Target, a barrier-to-autointegration factor-like protein from Cyprininae: MVCSGRGNDYISPLTAMTSQKHRQFCMEPMGDKTVYNVPGIGRALGGRLQGRGISHARDIEGHFLVFNQNQEMFGNWLKDTCGANAKQQRDCYNGLKEWTRNNM

Starting binder, a nanobody (VHH) of 124 residues: QVQLVESGGGLVQAGGSLRLSCAASGFTFSVYGMGWYRQAPGKQRELVAAISFNGETDYGDSVKGRFTISRGNAKNTVYLQMNSLSVEDTAVYYCARAGTFPFASDREEDYEYWGQGTQVTVSS

Here is the predicted structure of the unmutated complex.
């Protein structure tokens, strides 16, 4: 799966609906970006993450890597930590997976 | 709703053994660090043992070699095996879950959810 624009055989409907944010996230260095830059993380989820001390995109990527990029473990962690629903879990997972492929 | 329920406390003779259990519910047990803390009257609460999501452990200095923390992810339960108990081990023992961190931590502030505690009393 490429970060948008390559015409991969499949881009999920949810990924396509947030493709500008997903595209920007995957194509740029993570740097000091906030959690709000991560696909699937909007105002409510980002606020809950920051309230729990998770303020940077790199912090979320760190958890993704700690779980060995396992979608179920990462998704469950995200749900338990900030209340992410299934779509938000999937969008976030796909964004981090593509970023990791492109940058690591 | 996160719940942590300790059991297995009681009165035990010095030199004896006791096993504590902490039944966890309301969260995905396998992705969080867990810990046991204790507090004796008039003292600060202190780390006894902590265990990472993947089974790695850390121990307080006063219990190292005598206590063993373990986790049963299939049973959503954390255990503390306490051997060679002394009067100095008398305390209320608390089970705790890390807030967002999957690893064992020796920092009390990393733990967000706490059980009600179970009393362990070691008689001489």
């Amino acid at each position: 799966m490429v970060c948008s624009g390559r015409g991969n055989d499949y881009i999920s409907p949810l990924t396509a609906m947030t493709s500008q944010k997903h595209r920007q996230f995957c194509m740029e260095p993570m740097g000091d970006k906030t959690v709000y830059n991560v696909p699937g993380i909007g105002r409510a989820l980002g606020g809950r993450l920051q309230g729990r001390g998770i303020s940077h995109a790199r912090d979320i990527e760190g958890h993704f890597l700690v779980f060995n990029q396992n979608q179920e473990m990462f998704g469950n962690w995200l749900k338990d930590t900030c209340g992410a629903n299934a779509k938000q879990q999937r969008d976030c997972y796909n964004g981090l997976k593509e970023w990791t492929r492109n940058n690591m | 709703q996160v719940q942590l329920v300790e059991s297995g406390g009681g009165l035990v003779q010095a030199g004896g053994s006791l096993r504590l259990s902490c039944a966890a519910s309301g969260f995905t047990f396998s992705v969080y660090g867990m810990g046991w803390y204790r507090q004796a009257p008039g003292k600060q609460r202190e780390l006894v043992a902590a265990i990472s999501f993947n089974g790695e452990t850390d121990y307080g200095d006063s219990v190292k070699g005598r206590f063993t923390i373990s986790r049963g992810n299939a049973k959503n339960t954390v255990y503390l095996q306490m051997n060679s108990l002394s009067v100095e081990d008398t305390a209320v023992y608390y089970c705790a879950r890390a807030g967002t961190f999957p690893f064992a931590s020796d920092r009390e502030e990393d733990y967000e959810y706490w059980g009600q505690g179970t009393q362990v009393t070691v008689s001489s």

The site was mostly helical. The target's V66, F67, M73 and W77 formed a hydrophobic patch, with I54 and the polar or charged R52, H63, N76 and D80 nearby. The binder met it with all three hypervariable loops: T28, V31 and Y32 in CDR1, F53 in CDR2, and a stretch of CDR3 that reached the target's R52, I54, H63 and the patch. Residues are numbered sequentially along each chain, without an antibody numbering scheme. All structures and outcomes here were computed, and no affinity measurement backs them. Each design was made from, and compared with, the best one so far, called the working design.

The first design carried Y32->W in CDR1, where the tyrosine had rested against the target's W77 and D80. The mutation was predicted to be helpful, and this became the working design. W32 kept both contacts and added a hydrogen bond to D80, while the binder's Y113 gained one to the target's R52. The indole probably suited this spot by offering both a broad face for packing and an NH for the carboxylate.

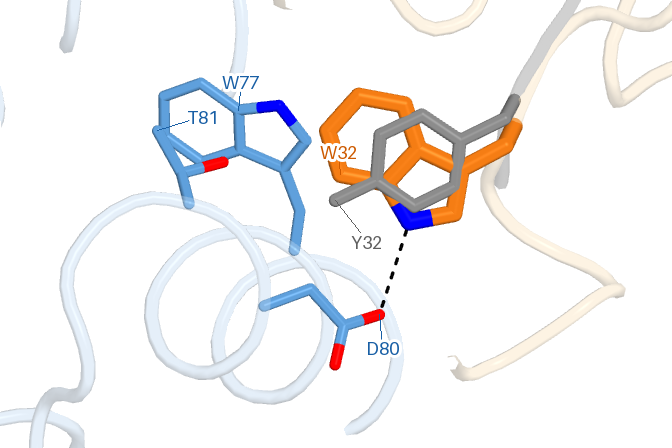
Y32->W beside the target's W77, D80 and T81, with the old side chain in gray, the new one in orange and target residues in blue. Only one of the repeated predictions is pictured each time, with dashes for its possible hydrogen bonds; only those that persist from model to model count as bonds in the text.

In CDR3, P102->S replaced a proline that lay against the target's F67. The change was predicted to be harmless but brought no gain, so it was not kept. Serine still touched F67, although the binder's T100 stopped packing against the target's R52. Apparently a small residue could stand in for the proline ring here.

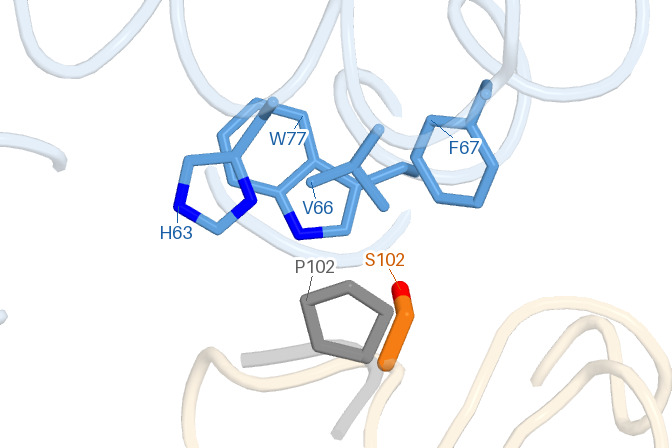
P102->S with the target's H63, V66, F67 and W77.

Next came T28->D in CDR1. The threonine had touched the target's N76 and hydrogen-bonded to D80 through both backbone and side chain. This mutation was predicted to be very harmful, and the binder could no longer be placed reliably on the target. A likely cause was the exchange of a hydroxyl donor for a negative charge right beside the acidic D80.

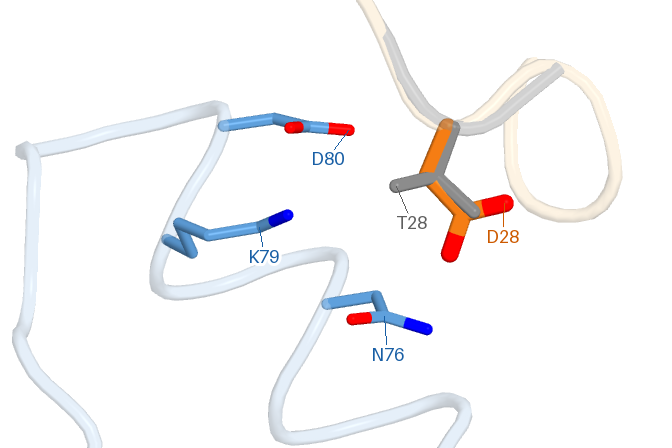
T28->D laid onto the earlier design's pose, with the target's N76, K79 and D80.

T100->D altered a CDR3 residue that packed against the target's R52 and I54 and made backbone hydrogen bonds to H63 and W77. It was predicted to be harmful. The aspartate formed a salt bridge with R52 and kept the bond to H63, but lost the packing and the bond to W77. The new charge pair seemingly could not repay those losses.

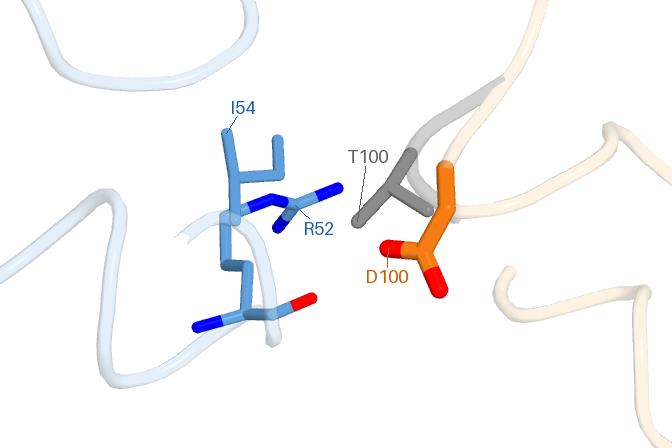
T100->D with the target's R52 and I54.

The binder's F53, in CDR2, sat on the target's V66, F67 and M73, and F53->W enlarged its ring system. The mutation was predicted to be harmful. Tryptophan touched the same three residues, so the contacts did not explain the decline, though the bulkier ring may have fitted less comfortably.

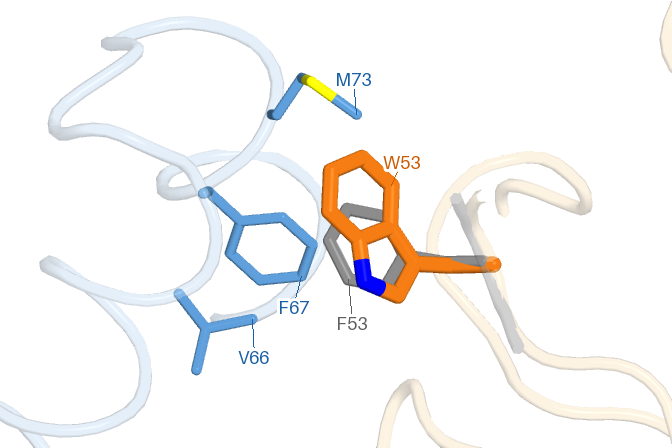
F53->W with the target's V66, F67 and M73.

F53->L exchanged the same phenylalanine, lying on the target's V66, F67 and M73, for an aliphatic side chain. Predicted to be very harmful, it left no dependable model of the complex. Hydrophobic character alone seemed insufficient, and together with the tryptophan result this suggested that the patch preferred a flat ring of phenylalanine's size.

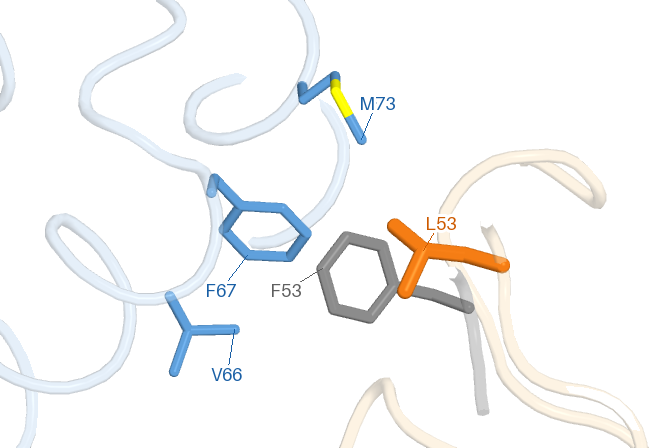
F53->L with the target's V66, F67 and M73.

With T100->L, leucine replaced the threonine that touched the target's R52 and I54. This was predicted to be harmless, and the working design stayed as it was. Leucine kept the I54 contact and both backbone bonds, to H63 and W77, while R52 lost this packing partner and its bond from the binder's Y113. Set beside the aspartate result, this implied that I54 and the backbone bonds mattered more than contact with R52.

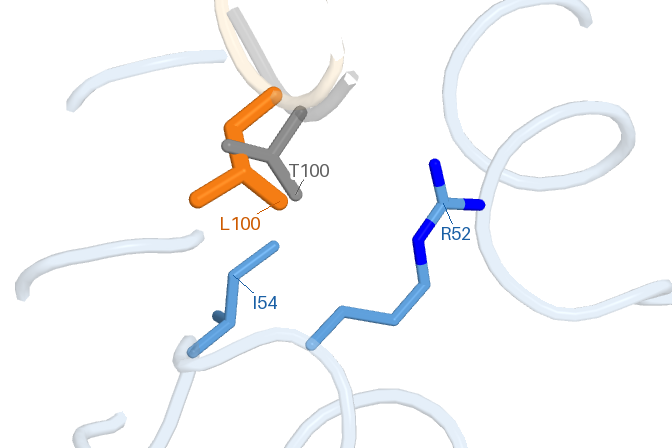
T100->L with the target's R52 and I54.

One position along, F101->L removed a CDR3 ring that had leaned on the target's H63. The mutation was predicted to be helpful and joined W32 in the working design. Leucine made no consistent contact with the target, so no new interaction of its own accounted for the gain. Perhaps the ring had hindered the rest of the loop from settling.

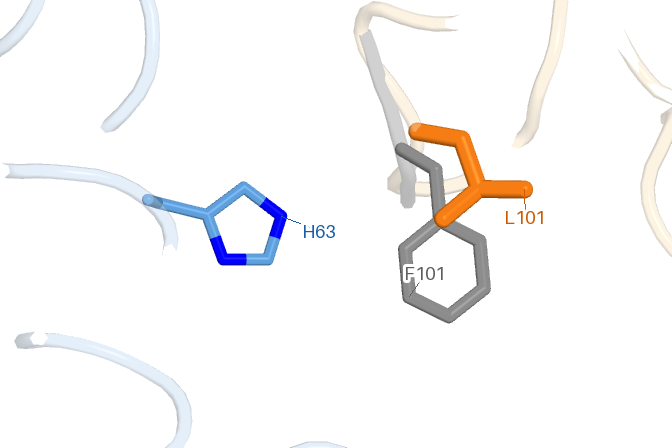
F101->L with the target's H63.

The binder's E112, in CDR3, formed a salt bridge with the target's R52, and E112->A cut it back to a methyl group. The change was predicted to be harmless, though it was not adopted. Alanine had no lasting target contact. The bridge probably contributed little, as is common when water competes for both charges.

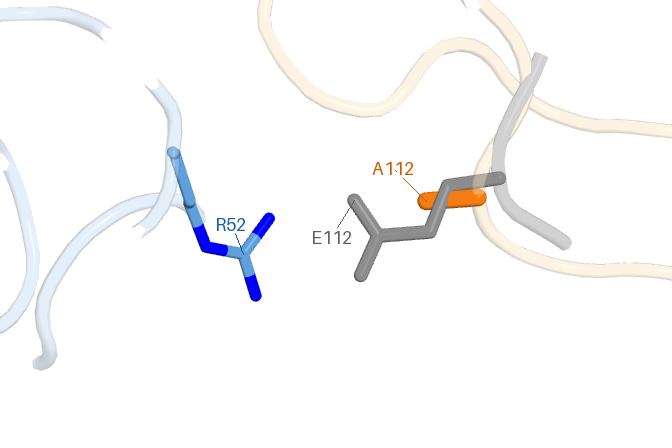
E112->A with the target's R52.

D58->T changed a CDR2 residue with no regular partner on the target. It was predicted to be neutral, and D58 stayed. Threonine likewise stood clear of the target, which presumably explained why removing the charge made no difference.

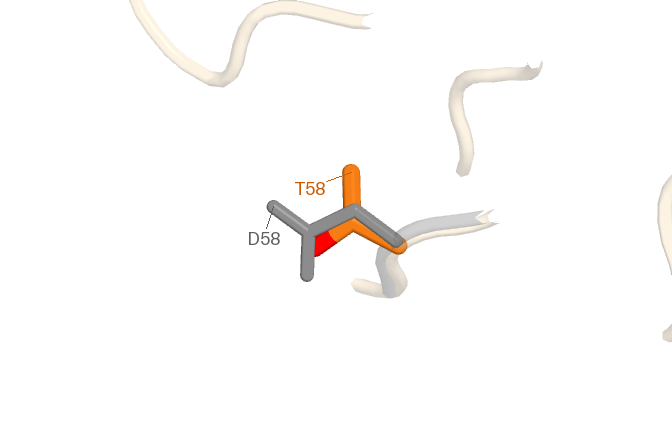
D58->T, with no target residue close enough to be drawn.

In CDR1, V31->R replaced a valine nestled among the target's F67, M73 and W77. The mutation was predicted to be severely harmful, and no trustworthy binding arrangement emerged. A long, charged side chain probably found neither room nor a compensating charge among those hydrophobic residues.

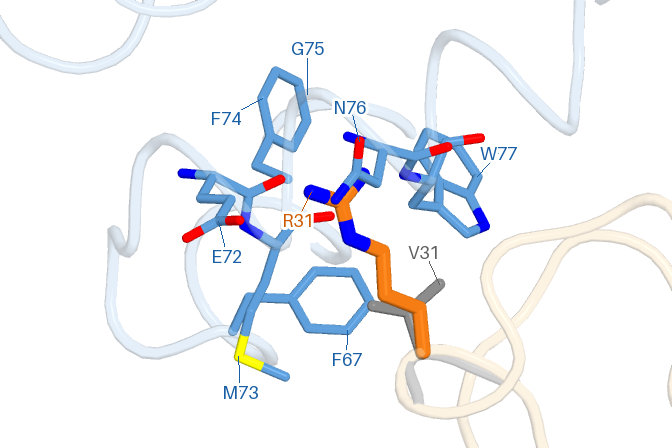
V31->R laid onto the earlier design's pose, with the target's F67, M73, N76, W77 and their neighbours.

F53->R put arginine in place of the ring that covered the target's V66, F67 and M73. This too was predicted to be very harmful. Arginine hydrogen-bonded to the backbone of V66 and still lay against F67, but no longer packed against V66 or M73. A polar bond seemed a poor trade for covering the patch, and phenylalanine remained ahead of all three replacements.

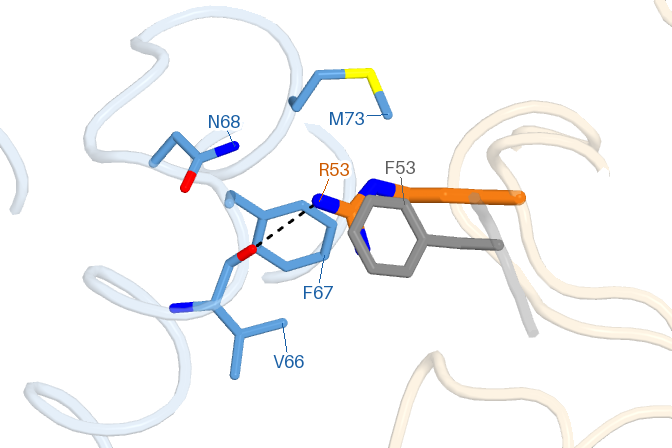
F53->R with the target's V66, F67, N68 and M73.

Back in CDR3, F103->I replaced a ring that rested on the target's V66. It was predicted to be helpful, so the working design now held W32, L101 and I103. Isoleucine only grazed V66, leaving the gain unexplained by contacts. As at position 101, a smaller hydrophobic side chain may have let the loop sit more easily.

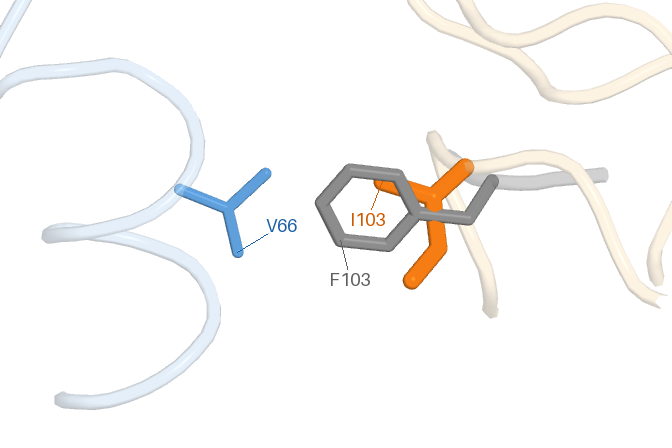
F103->I with the target's V66.

G33->A added a methyl group to a CDR1 position that had no stable contact with the target. The mutation was predicted to be harmless and was not carried forward. Alanine made no such contact either. The binder's I103 now packed against the target's V66, which hinted that closer contact there was worth little.

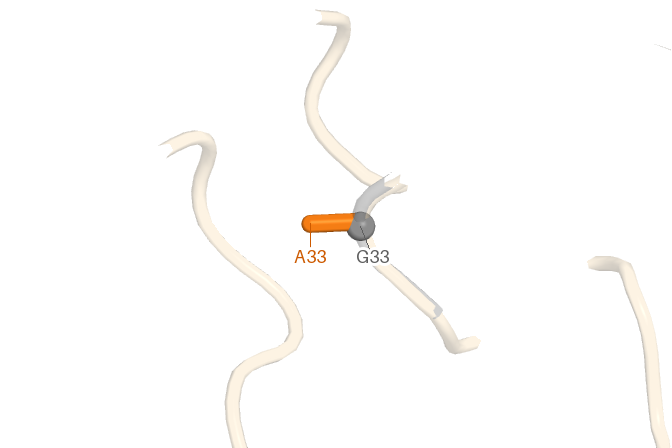
G33->A, with no target residue near enough to be shown.

E112->A was then made on the updated working design, where the glutamate still paired with the target's R52. Once more it was predicted to be harmless, and E112 was retained. The salt bridge vanished with nothing in its place, strengthening the inference that it was dispensable.

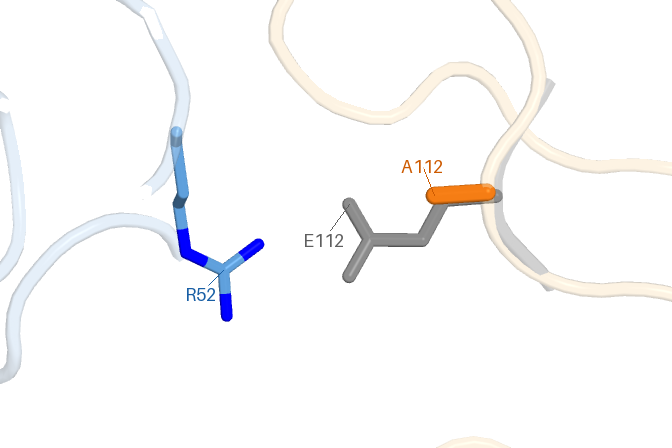
E112->A beside the target's R52.

In CDR2, N54->D changed the neighbour of the binder's F53, an asparagine without a persistent target contact. The effect was predicted to be neutral, leaving the working design unchanged. Aspartate also failed to engage the target, so its charge probably had little to attract or repel.

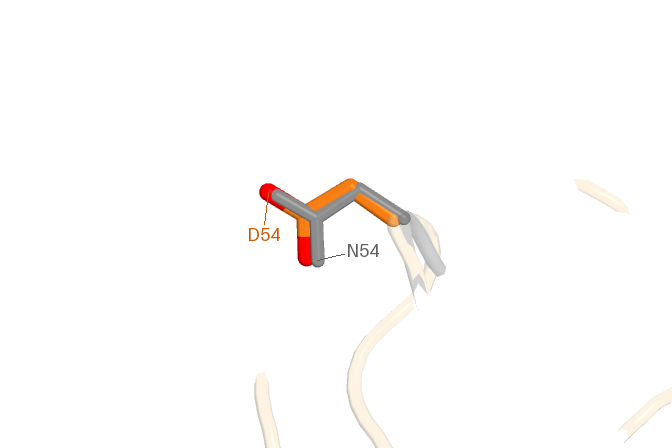
N54->D, with no target residue within drawing range.

P102->N returned to the CDR3 proline, which by now packed against the target's H63 and V66 as well as F67. The mutation was predicted to be very harmful. Asparagine merely brushed F67 and W77, and two hydrogen bonds disappeared: from the binder's T100 backbone to the target's W77, and from its Y113 to the target's R52. Serine had been tolerated earlier, so either the larger amide disturbed the loop or the proline had grown more important as its neighbours changed.

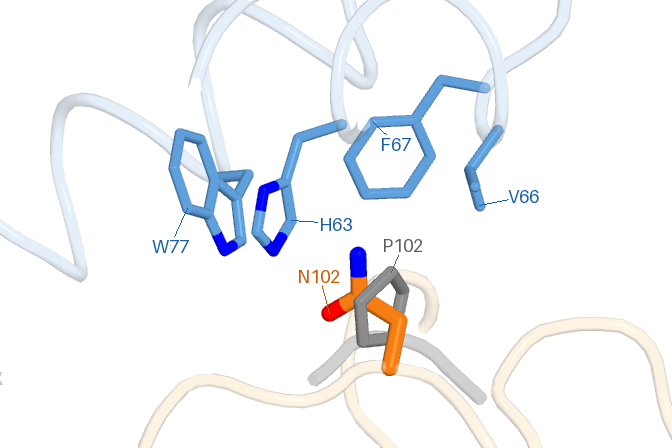
P102->N with the target's H63, V66, F67 and W77.

L101->Y put an aromatic ring back where the binder's leucine only skimmed the target's H63. This was predicted to be strongly harmful. Tyrosine packed against H63, while the binder's P102 lost its own contact with that residue. Since phenylalanine had also fared worse than leucine, a ring at 101 may have competed with the proline for space beside H63.

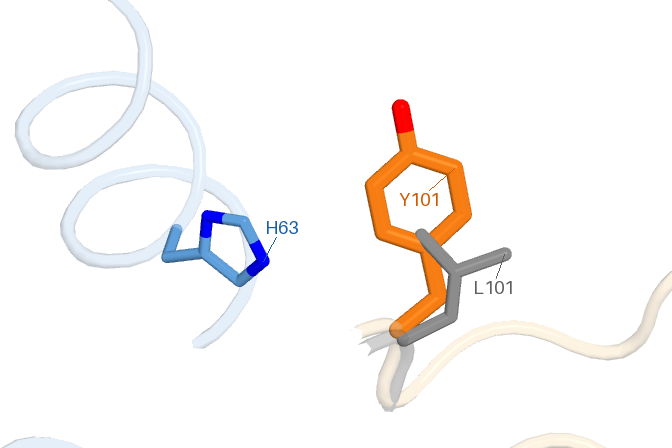
L101->Y with the target's H63.

S30->T added a methyl group to a CDR1 serine in glancing contact with the target's M73. It was predicted to be harmless and was not kept. Threonine touched M73 just as lightly, consistent with a position on the rim of the interface.

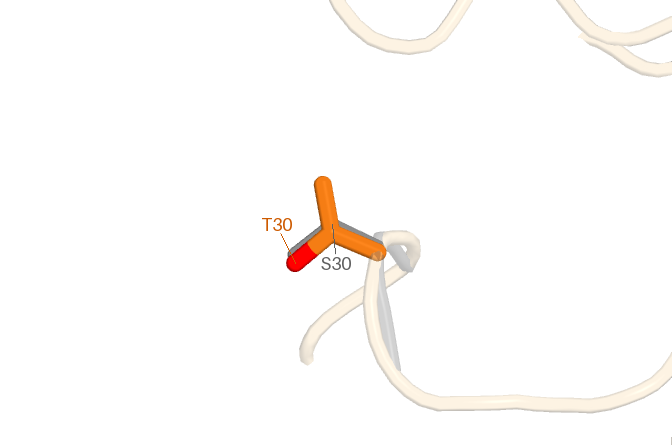
S30->T, with no target residue close enough to appear.

The best design overall combined Y32->W, F101->L and F103->I. It was predicted to be far better than the starting binder, and its interface was modelled with confidence.

Its sequence: QVQLVESGGGLVQAGGSLRLSCAASGFTFSVWGMGWYRQAPGKQRELVAAISFNGETDYGDSVKGRFTISRGNAKNTVYLQMNSLSVEDTAVYYCARAGTLPIASDREEDYEYWGQGTQVTVSS

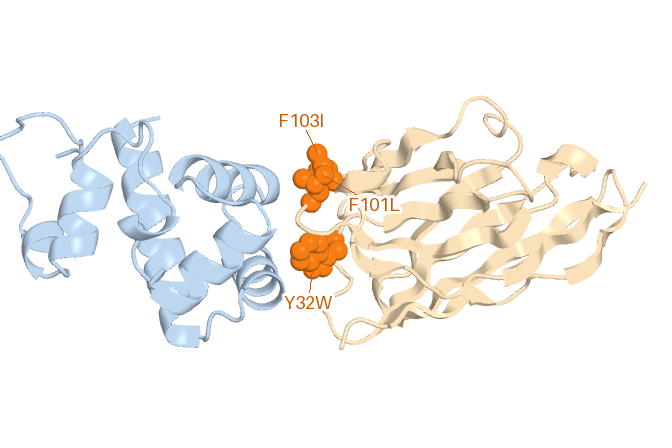
The whole final complex, with the target in pale blue, the binder in pale orange and the side chains that differ from the start as orange spheres.

Taken together, the predictions favored a binder that covered the target's V66, F67, M73 and W77 with closely fitting hydrophobic side chains: a compact valine at 31, phenylalanine at 53 and proline at 102. They also favored hydrogen-bond donors facing the target's D80, supplied by threonine at 28 and by tryptophan at 32, which packed against W77 as well. At binder position 100, either threonine or leucine served, each touching the target's I54 and preserving the backbone bonds to H63 and W77. At 101 and 103, aliphatic residues were preferred to the aromatic ones tried, even though they touched the target less.

The predictions argued against aspartate at binder positions 28 and 100, arginine at 31 and 53, tryptophan or leucine at 53, asparagine at 102 and a ring at 101. Salt bridges to the target's R52 appeared to offer little, and the modest changes tried at binder positions 30, 33, 54 and 58 left predicted binding about the same.